Side-chain changes in a minibinder against the ThsB TIR-like domain

The starting design was a 71-residue minibinder that laid two helices and their connecting loop against the bacterial Thoeris protein ThsB TIR-like domain-containing protein. All structures and binding outcomes described here were predicted by computation, and none came from an assay.

Target sequence: MIIMARRVFFSFHYQRDIWRINQIRNLHEIVGCAAAGFQDASLWEEAKKKGDAEIKKMIDGALERTTVTVVFIGAKTAGRKFINYEIEKSIARGNGLVGIQIHHLKDKDGNTDTPGDTPALLTKHGVPVYRYVDGDKLAARIEEAAKKAGK

Starting binder sequence: SDEKFEFLTQLIMLIMEAFFSPNMPLNTPEKFEEFLQTSKELVKELSKAKTKEEYEEVIEKLKDYIKENKQ

Structure prediction before any mutation:
Amino acid sequence: MIIMARRVFFSFHYQRDIWRINQIRNLHEIVGCAAAGFQDASLWEEAKKKGDAEIKKMIDGALERTTVTVVFIGAKTAGRKFINYEIEKSIARGNGLVGIQIHHLKDKDGNTDTPGDTPALLTKHGVPVYRYVDGDKLAARIEEAAKKAGK
Amino acid sequence: SDEKFEFLTQLIMLIMEAFFSPNMPLNTPEKFEEFLQTSKELVKELSKAKTKEEYEEVIEKLKDYIKENKQ
């Protein structure tokens, strides 16, 4: 059996949650892909000037060759337009999906967040949602999602 | 142009792959902020670039940065 790194797309609210994700990002045997930050002009000043079609094209490119999409769920994740697009496109391409709650992790200032809503598209499609515990559990949830999608 | 957009997409994908790499030591606020600032500056540099050679130079700068920091 050849062990191959799994290509995983990560969908998240860049500005609010990137530090929380920094605390959990060391995932062995995973190649992480994301288009986060295009909707957040504080990191990518040029992102304000892009039209939706260009942003969607970048998201489509980042999803290529991925097999699982993980949606990290913080206080402000649900309802974000491009996160919704990422979920829709992940479902359409047959990726495994899983939601991972991260509001309990501290931000750079040491603060946790209140629990955020689960994005409605995850609930609509019966996508499981788990609280982040540790990297081994996250890796297991990613593989579970892959198996359910035949990946 | 389509070519510049493809390089911008490539740059962002490489930044995110490095961010999620277990070999990237971003565990302190200082290293984390340096990574974000370097990434932002490289995106700006590519956005101002006008030739394929300039786009390739930005990609190479990112690769060099990643290589130097993956210990």

On the binder's first helix, F19 and F20 sat beside target I21 and R25, and E17 formed a salt bridge with target R7. The loop made backbone hydrogen bonds to target N22 and R25, while the second helix ran past target W19, L43 and W44. Each step mutated the baseline, the best design up to that point, and was compared with it.

The first step was F20Y. Binder F20 lay among target F10, F12, I21, R25 and G32. Due to this mutation, the predicted interaction was severely undermined. Of those neighbors, tyrosine retained only F10. Its hydroxyl was probably hard to accommodate in a largely nonpolar pocket.

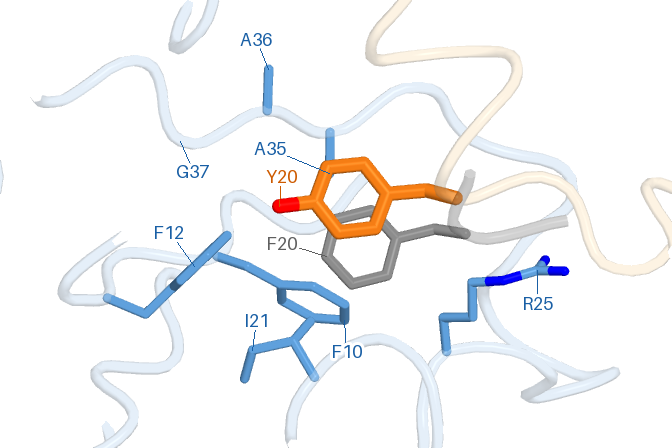
F20Y near target F10, F12, I21 and R25, with the old side chain gray, the new one orange and target residues blue. These views use one predicted model apiece and draw its polar contacts as dashes; the description keeps to bonds found in a majority of the models.

The second step combined M13T, F20L and L26K. Besides F20 in its pocket, this replaced M13, which touched target A62, and L26, which lay against target R25 and hydrogen-bonded through its backbone to N22. Predicted binding went down sharply. Leucine reached target F10, G32 and C33 but missed F12, I21 and R25. T13 only grazed target F38, and K26 found no lasting partner. Both pocket and loop seemed to lose their grip, though no single mutation could be blamed.

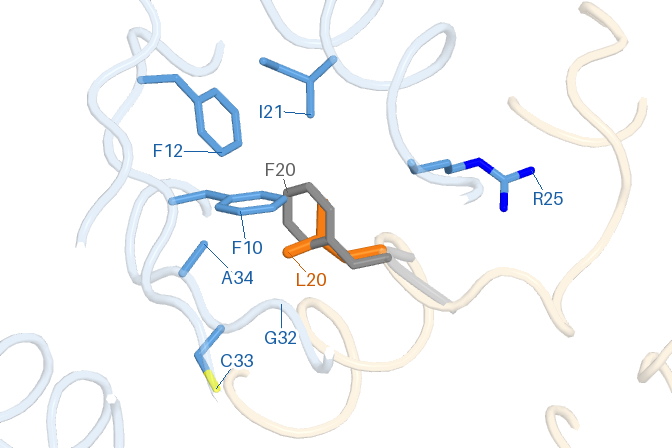
F20L with target F10, F12, I21, R25, G32 and C33.

The third step paired F19W with K40Y. Binder F19 rested against target I18, I21, N22 and R25, and K40 against target L43. Computed against the baseline, the outcome was negative for binding. Yet W19 added target F12, F38 and a hydrogen bond to N22, and Y40 added target S42. Binder F20 lost its contact with F12, so the larger ring may have crowded its neighbor. A broader contact surface did not guarantee a better fit.

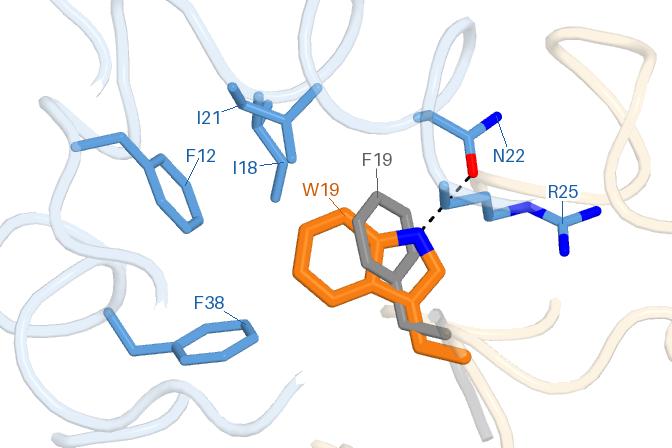
F19W with target F12, I18, I21, N22, R25 and F38.

The fourth step introduced F19Q and S21Y, replacing the same ring and a loop serine whose backbone hydrogen-bonded to target R25. With these mutations, the modelled binder appeared to hold the target less tightly. Q19 left the old site to hydrogen-bond with target Y14, and Y21 made no stable contact. Binder F20 and M24 also let go of R25, suggesting that the arrangement around this arginine had loosened.

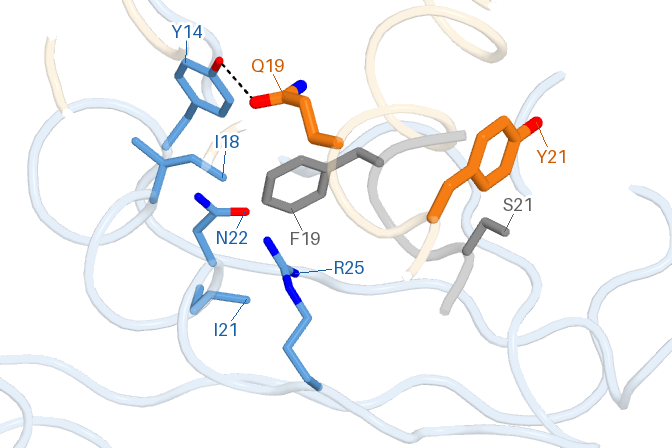
F19Q and S21Y with target Y14, I18, I21, N22 and R25.

The fifth step made F19L and F32L. Both binder rings touched target I18 and N22, and F32 also met target W19. Due to the pair, the computed interaction was weakened. L19 merely brushed I18 and N22, whereas L32 still lay against W19 and N22. The greater loss of contact was at position 19, making it the likelier cause, although this step did not separate the two.

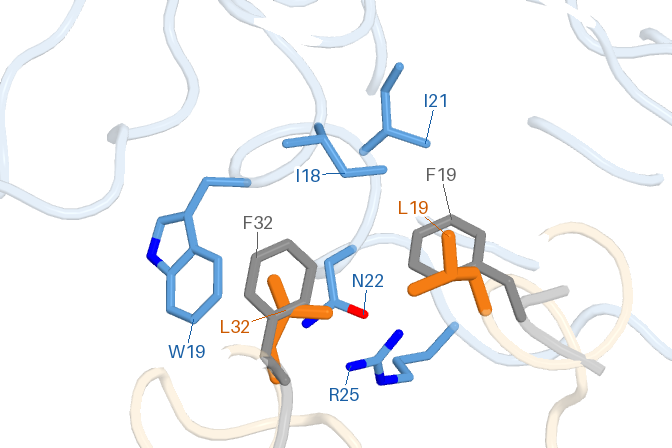
F19L and F32L with target I18, W19, I21, N22 and R25.

The sixth step joined E17S to F20I. Binder E17 paired with target R7 and touched V31, close to the F20 pocket. Binding was predicted to fall steeply. Serine, short and uncharged, made neither contact, and isoleucine reached only target F10 and C33. The lost salt bridge and the poorly filled pocket could both have contributed.

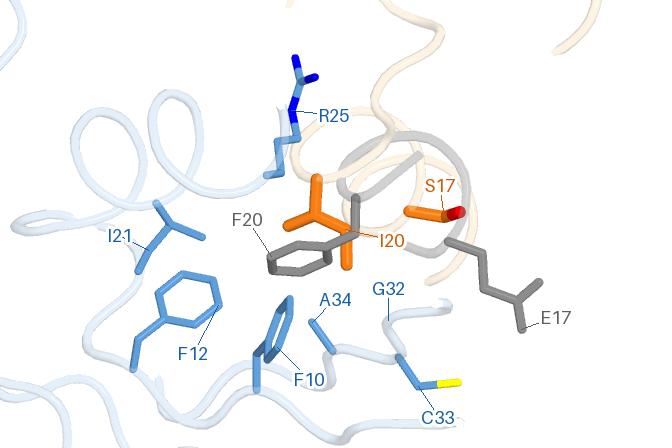
F20I and E17S with target F10, F12, I21, R25, G32 and C33.

The seventh step was F5Y, near the start of the first helix, where F5 lay against target E54 and M58. Relative to the baseline, the computed outcome was unfavorable for binding. Tyrosine kept both neighbors and added target A47 and K50, so the contacts did not explain the decline.

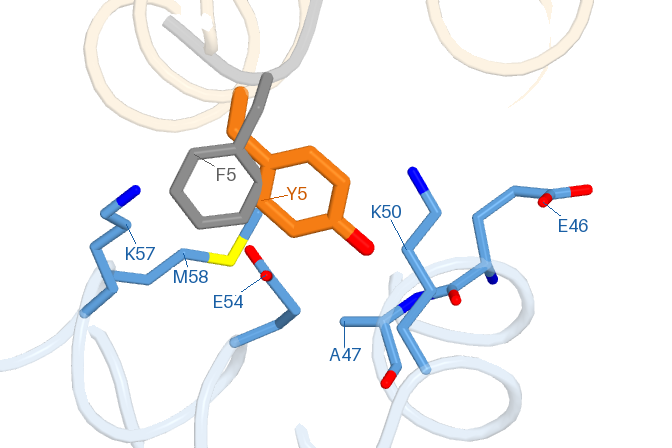
F5Y with target A47, K50, E54 and M58.

The eighth step combined F20Q with P25Q, changing the pocket residue and a loop proline that just brushed target R25. With these mutations, the binder was expected to bind far less tightly. Q20 touched only target C33, and Q25 had no persistent contact. A polar amide was probably a poor substitute for the ring, and removing proline may also have made the loop more flexible.

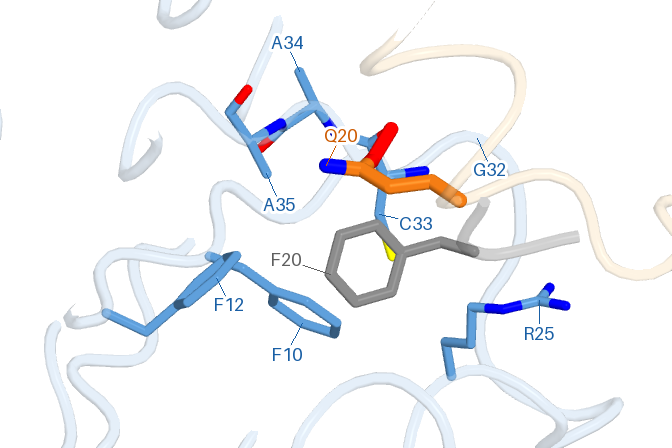
F20Q with target F10, F12, R25, G32 and C33.

The ninth step placed F32Y, E33Y and L36I on the second helix. F32 touched target I18, W19 and N22, E33 formed a salt bridge with target K108, and L36 grazed target Y14. Due to these mutations, the modelled interaction was greatly weakened. Y32 and I36 kept the same neighbors, while Y33 lost the salt bridge. That alone was an uncertain explanation for so large a drop, and the contacts offered no other.

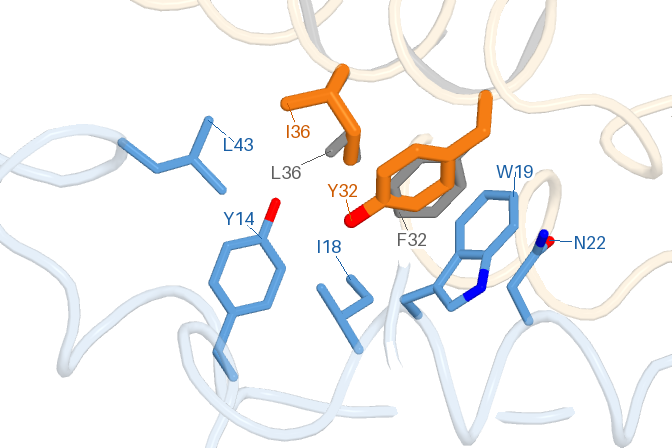
F32Y and L36I with target Y14, I18, W19 and N22.

The tenth step was F20W, a larger ring in the pocket formed by target F10, F12, I21, R25 and G32. Predicted binding went down, though less than with the earlier changes here. Tryptophan kept most of these neighbors, exchanging F12 for target F72. The pocket seemed to favor a nonpolar aromatic side chain, with phenylalanine the closest fit.

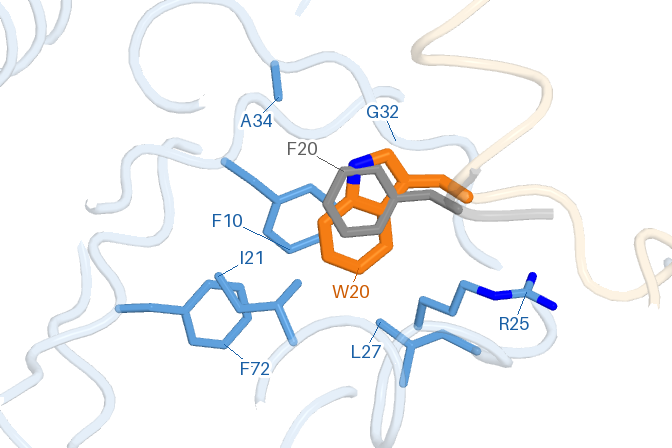
F20W with target F10, I21, R25, G32 and F72.

The eleventh step made F19N, replacing the ring that covered target I18, I21, N22 and R25. Against the baseline, the computed outcome was negative for binding. Asparagine preserved only the backbone hydrogen bond to R25. Binder F20 also lost target R25 and G32, and L26 lost R25, suggesting that F19 helped to seat its neighbors.

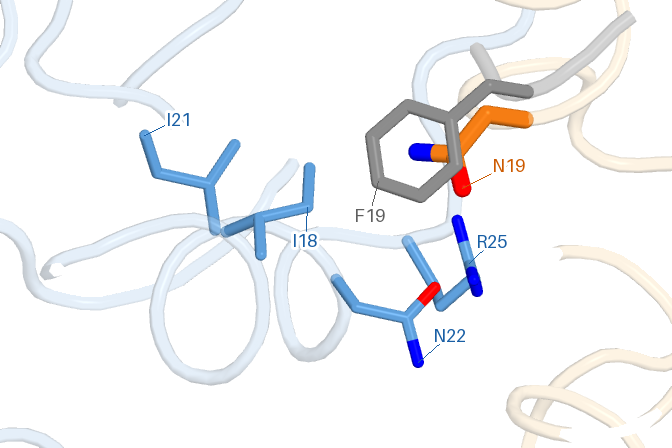
F19N with target I18, I21, N22 and R25.

The twelfth step combined M16W, E33Q and V43I. Binder M16 touched target A34, E33 paired with target K108, and V43 touched target W44. With these mutations, the binder appeared in the prediction to bind more tightly, and all three entered the baseline. W16 spread across target F12, Y14, I18, A34 and A36 and hydrogen-bonded to the A36 backbone. I43 added target F38 and L43, and binder E17 gained a backbone hydrogen bond with target G32. The larger side chains plausibly filled unused space, though their shares were not separated. Q33 lost the K108 salt bridge, so that bridge seemed dispensable and was unlikely to account for the ninth step alone.

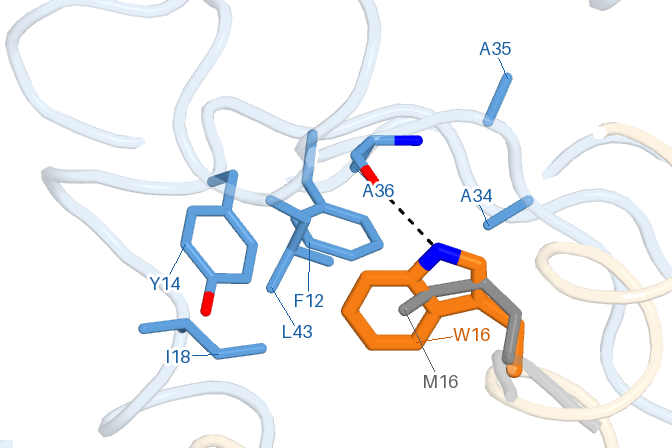
M16W with target F12, Y14, I18, A34 and A36.

The thirteenth step applied I12V, F19N and P29L to the new baseline. Binder I12 touched target F38, F19 occupied its site beside target I21 and R25, and P29 lay against target W19. Predicted binding dropped sharply. The binder could not be placed reliably, so no new contacts could be assigned. F19N had been unfavorable alone and probably contributed again.

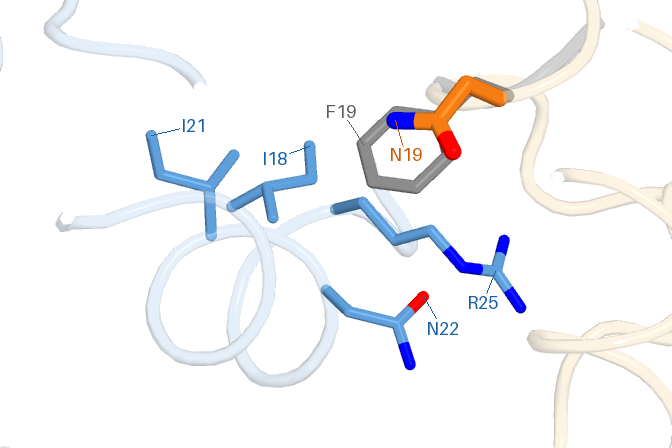
F19N, with the variant laid onto the earlier design's pose, beside target I18, I21, N22 and R25.

The fourteenth step was P22V, at a loop proline that now touched target H28. Compared with the baseline, the computed outcome was essentially flat, and the mutation was not kept. Valine met target N26 and L27 instead. Elsewhere, binder K40 gained a salt bridge with target E45, while M13 lost target A62 and S47 lost a hydrogen bond to target W44. The gains and losses may have cancelled.

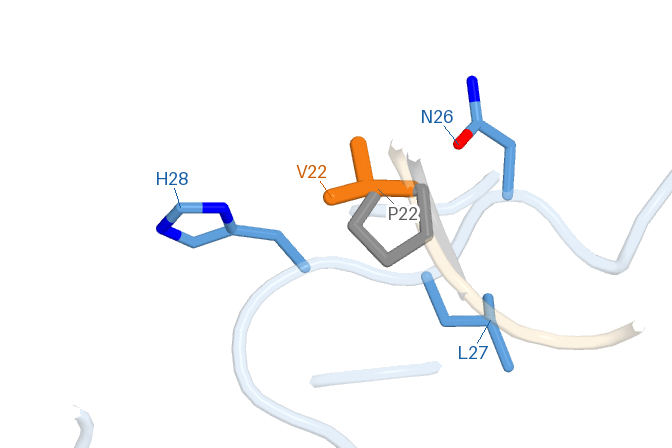
P22V with target N26, L27 and H28.

The fifteenth step made M13I, where methionine lay against target A62. With this mutation, the binder was predicted to bind more tightly, and I13 joined the baseline. Isoleucine touched the same alanine, so the contacts did not explain the gain. A less flexible nonpolar side chain may have been easier to hold in place.

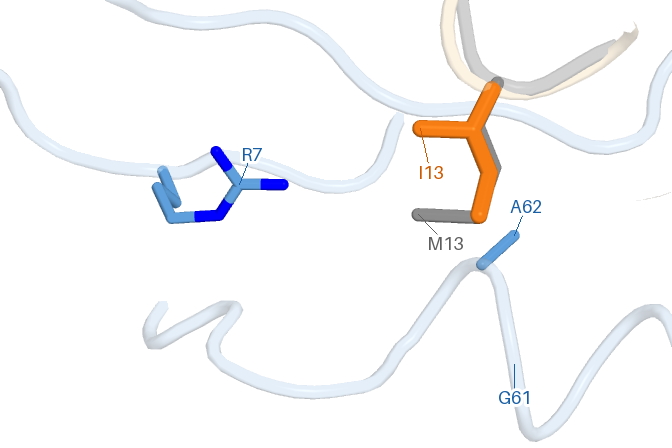
M13I with target R7, G61 and A62.

The sixteenth step paired I15M with F32L. Binder I15 had no consistent target contact, and F32 touched target I18, W19 and N22. Due to these mutations, the predicted interaction was reinforced, and both were kept. M15 reached target F38 and L43, while L32 retained W19 and N22. Binder D2 also gained a salt bridge with target K57, T9 met target G61, and W16 met target C33. Methionine's longer reach may have helped, but neither mutation was tested alone. Leucine at 32 was at least tolerated here, which again pointed to F19L in the fifth step.

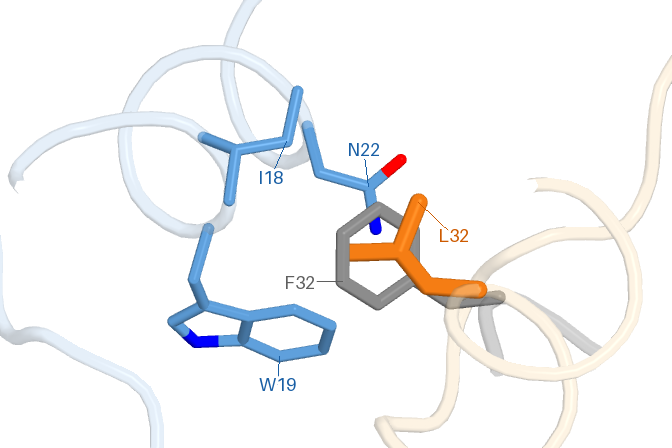
F32L with target I18, W19 and N22.

This design was the best overall, carrying M13I, I15M, M16W, F32L, E33Q and V43I. Its predicted binding was far better than the start's, and its interface was modelled with confidence.

Final binder sequence: SDEKFEFLTQLIILMWEAFFSPNMPLNTPEKLQEFLQTSKELIKELSKAKTKEEYEEVIEKLKDYIKENKQ

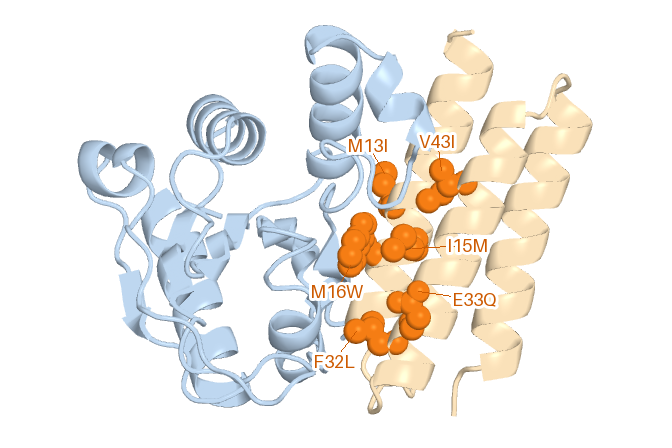
The final complex, with the target pale blue, the binder pale orange and side chains that differ from the start as orange spheres.

The predictions favored a core of three aromatic binder residues: F20 against target F10, I21 and G32, F19 against target I18 through R25, and W16 across target F12, Y14 and A34 to F38. Around these, the best design placed nonpolar I12, M15 and I43 on target F38, I13 on A62, F5 on M58, and L32 on W19. It also retained the acidic E17 opposite target R7 and the loop's backbone hydrogen bonds to target N22 and R25, while doing without a salt bridge to K108. The predictions argued against smaller, polar or bulkier replacements at 19 and 20, and against tyrosine at 5. Added bulk fared best in designs that reached unused nonpolar surface while leaving F19 and F20 intact.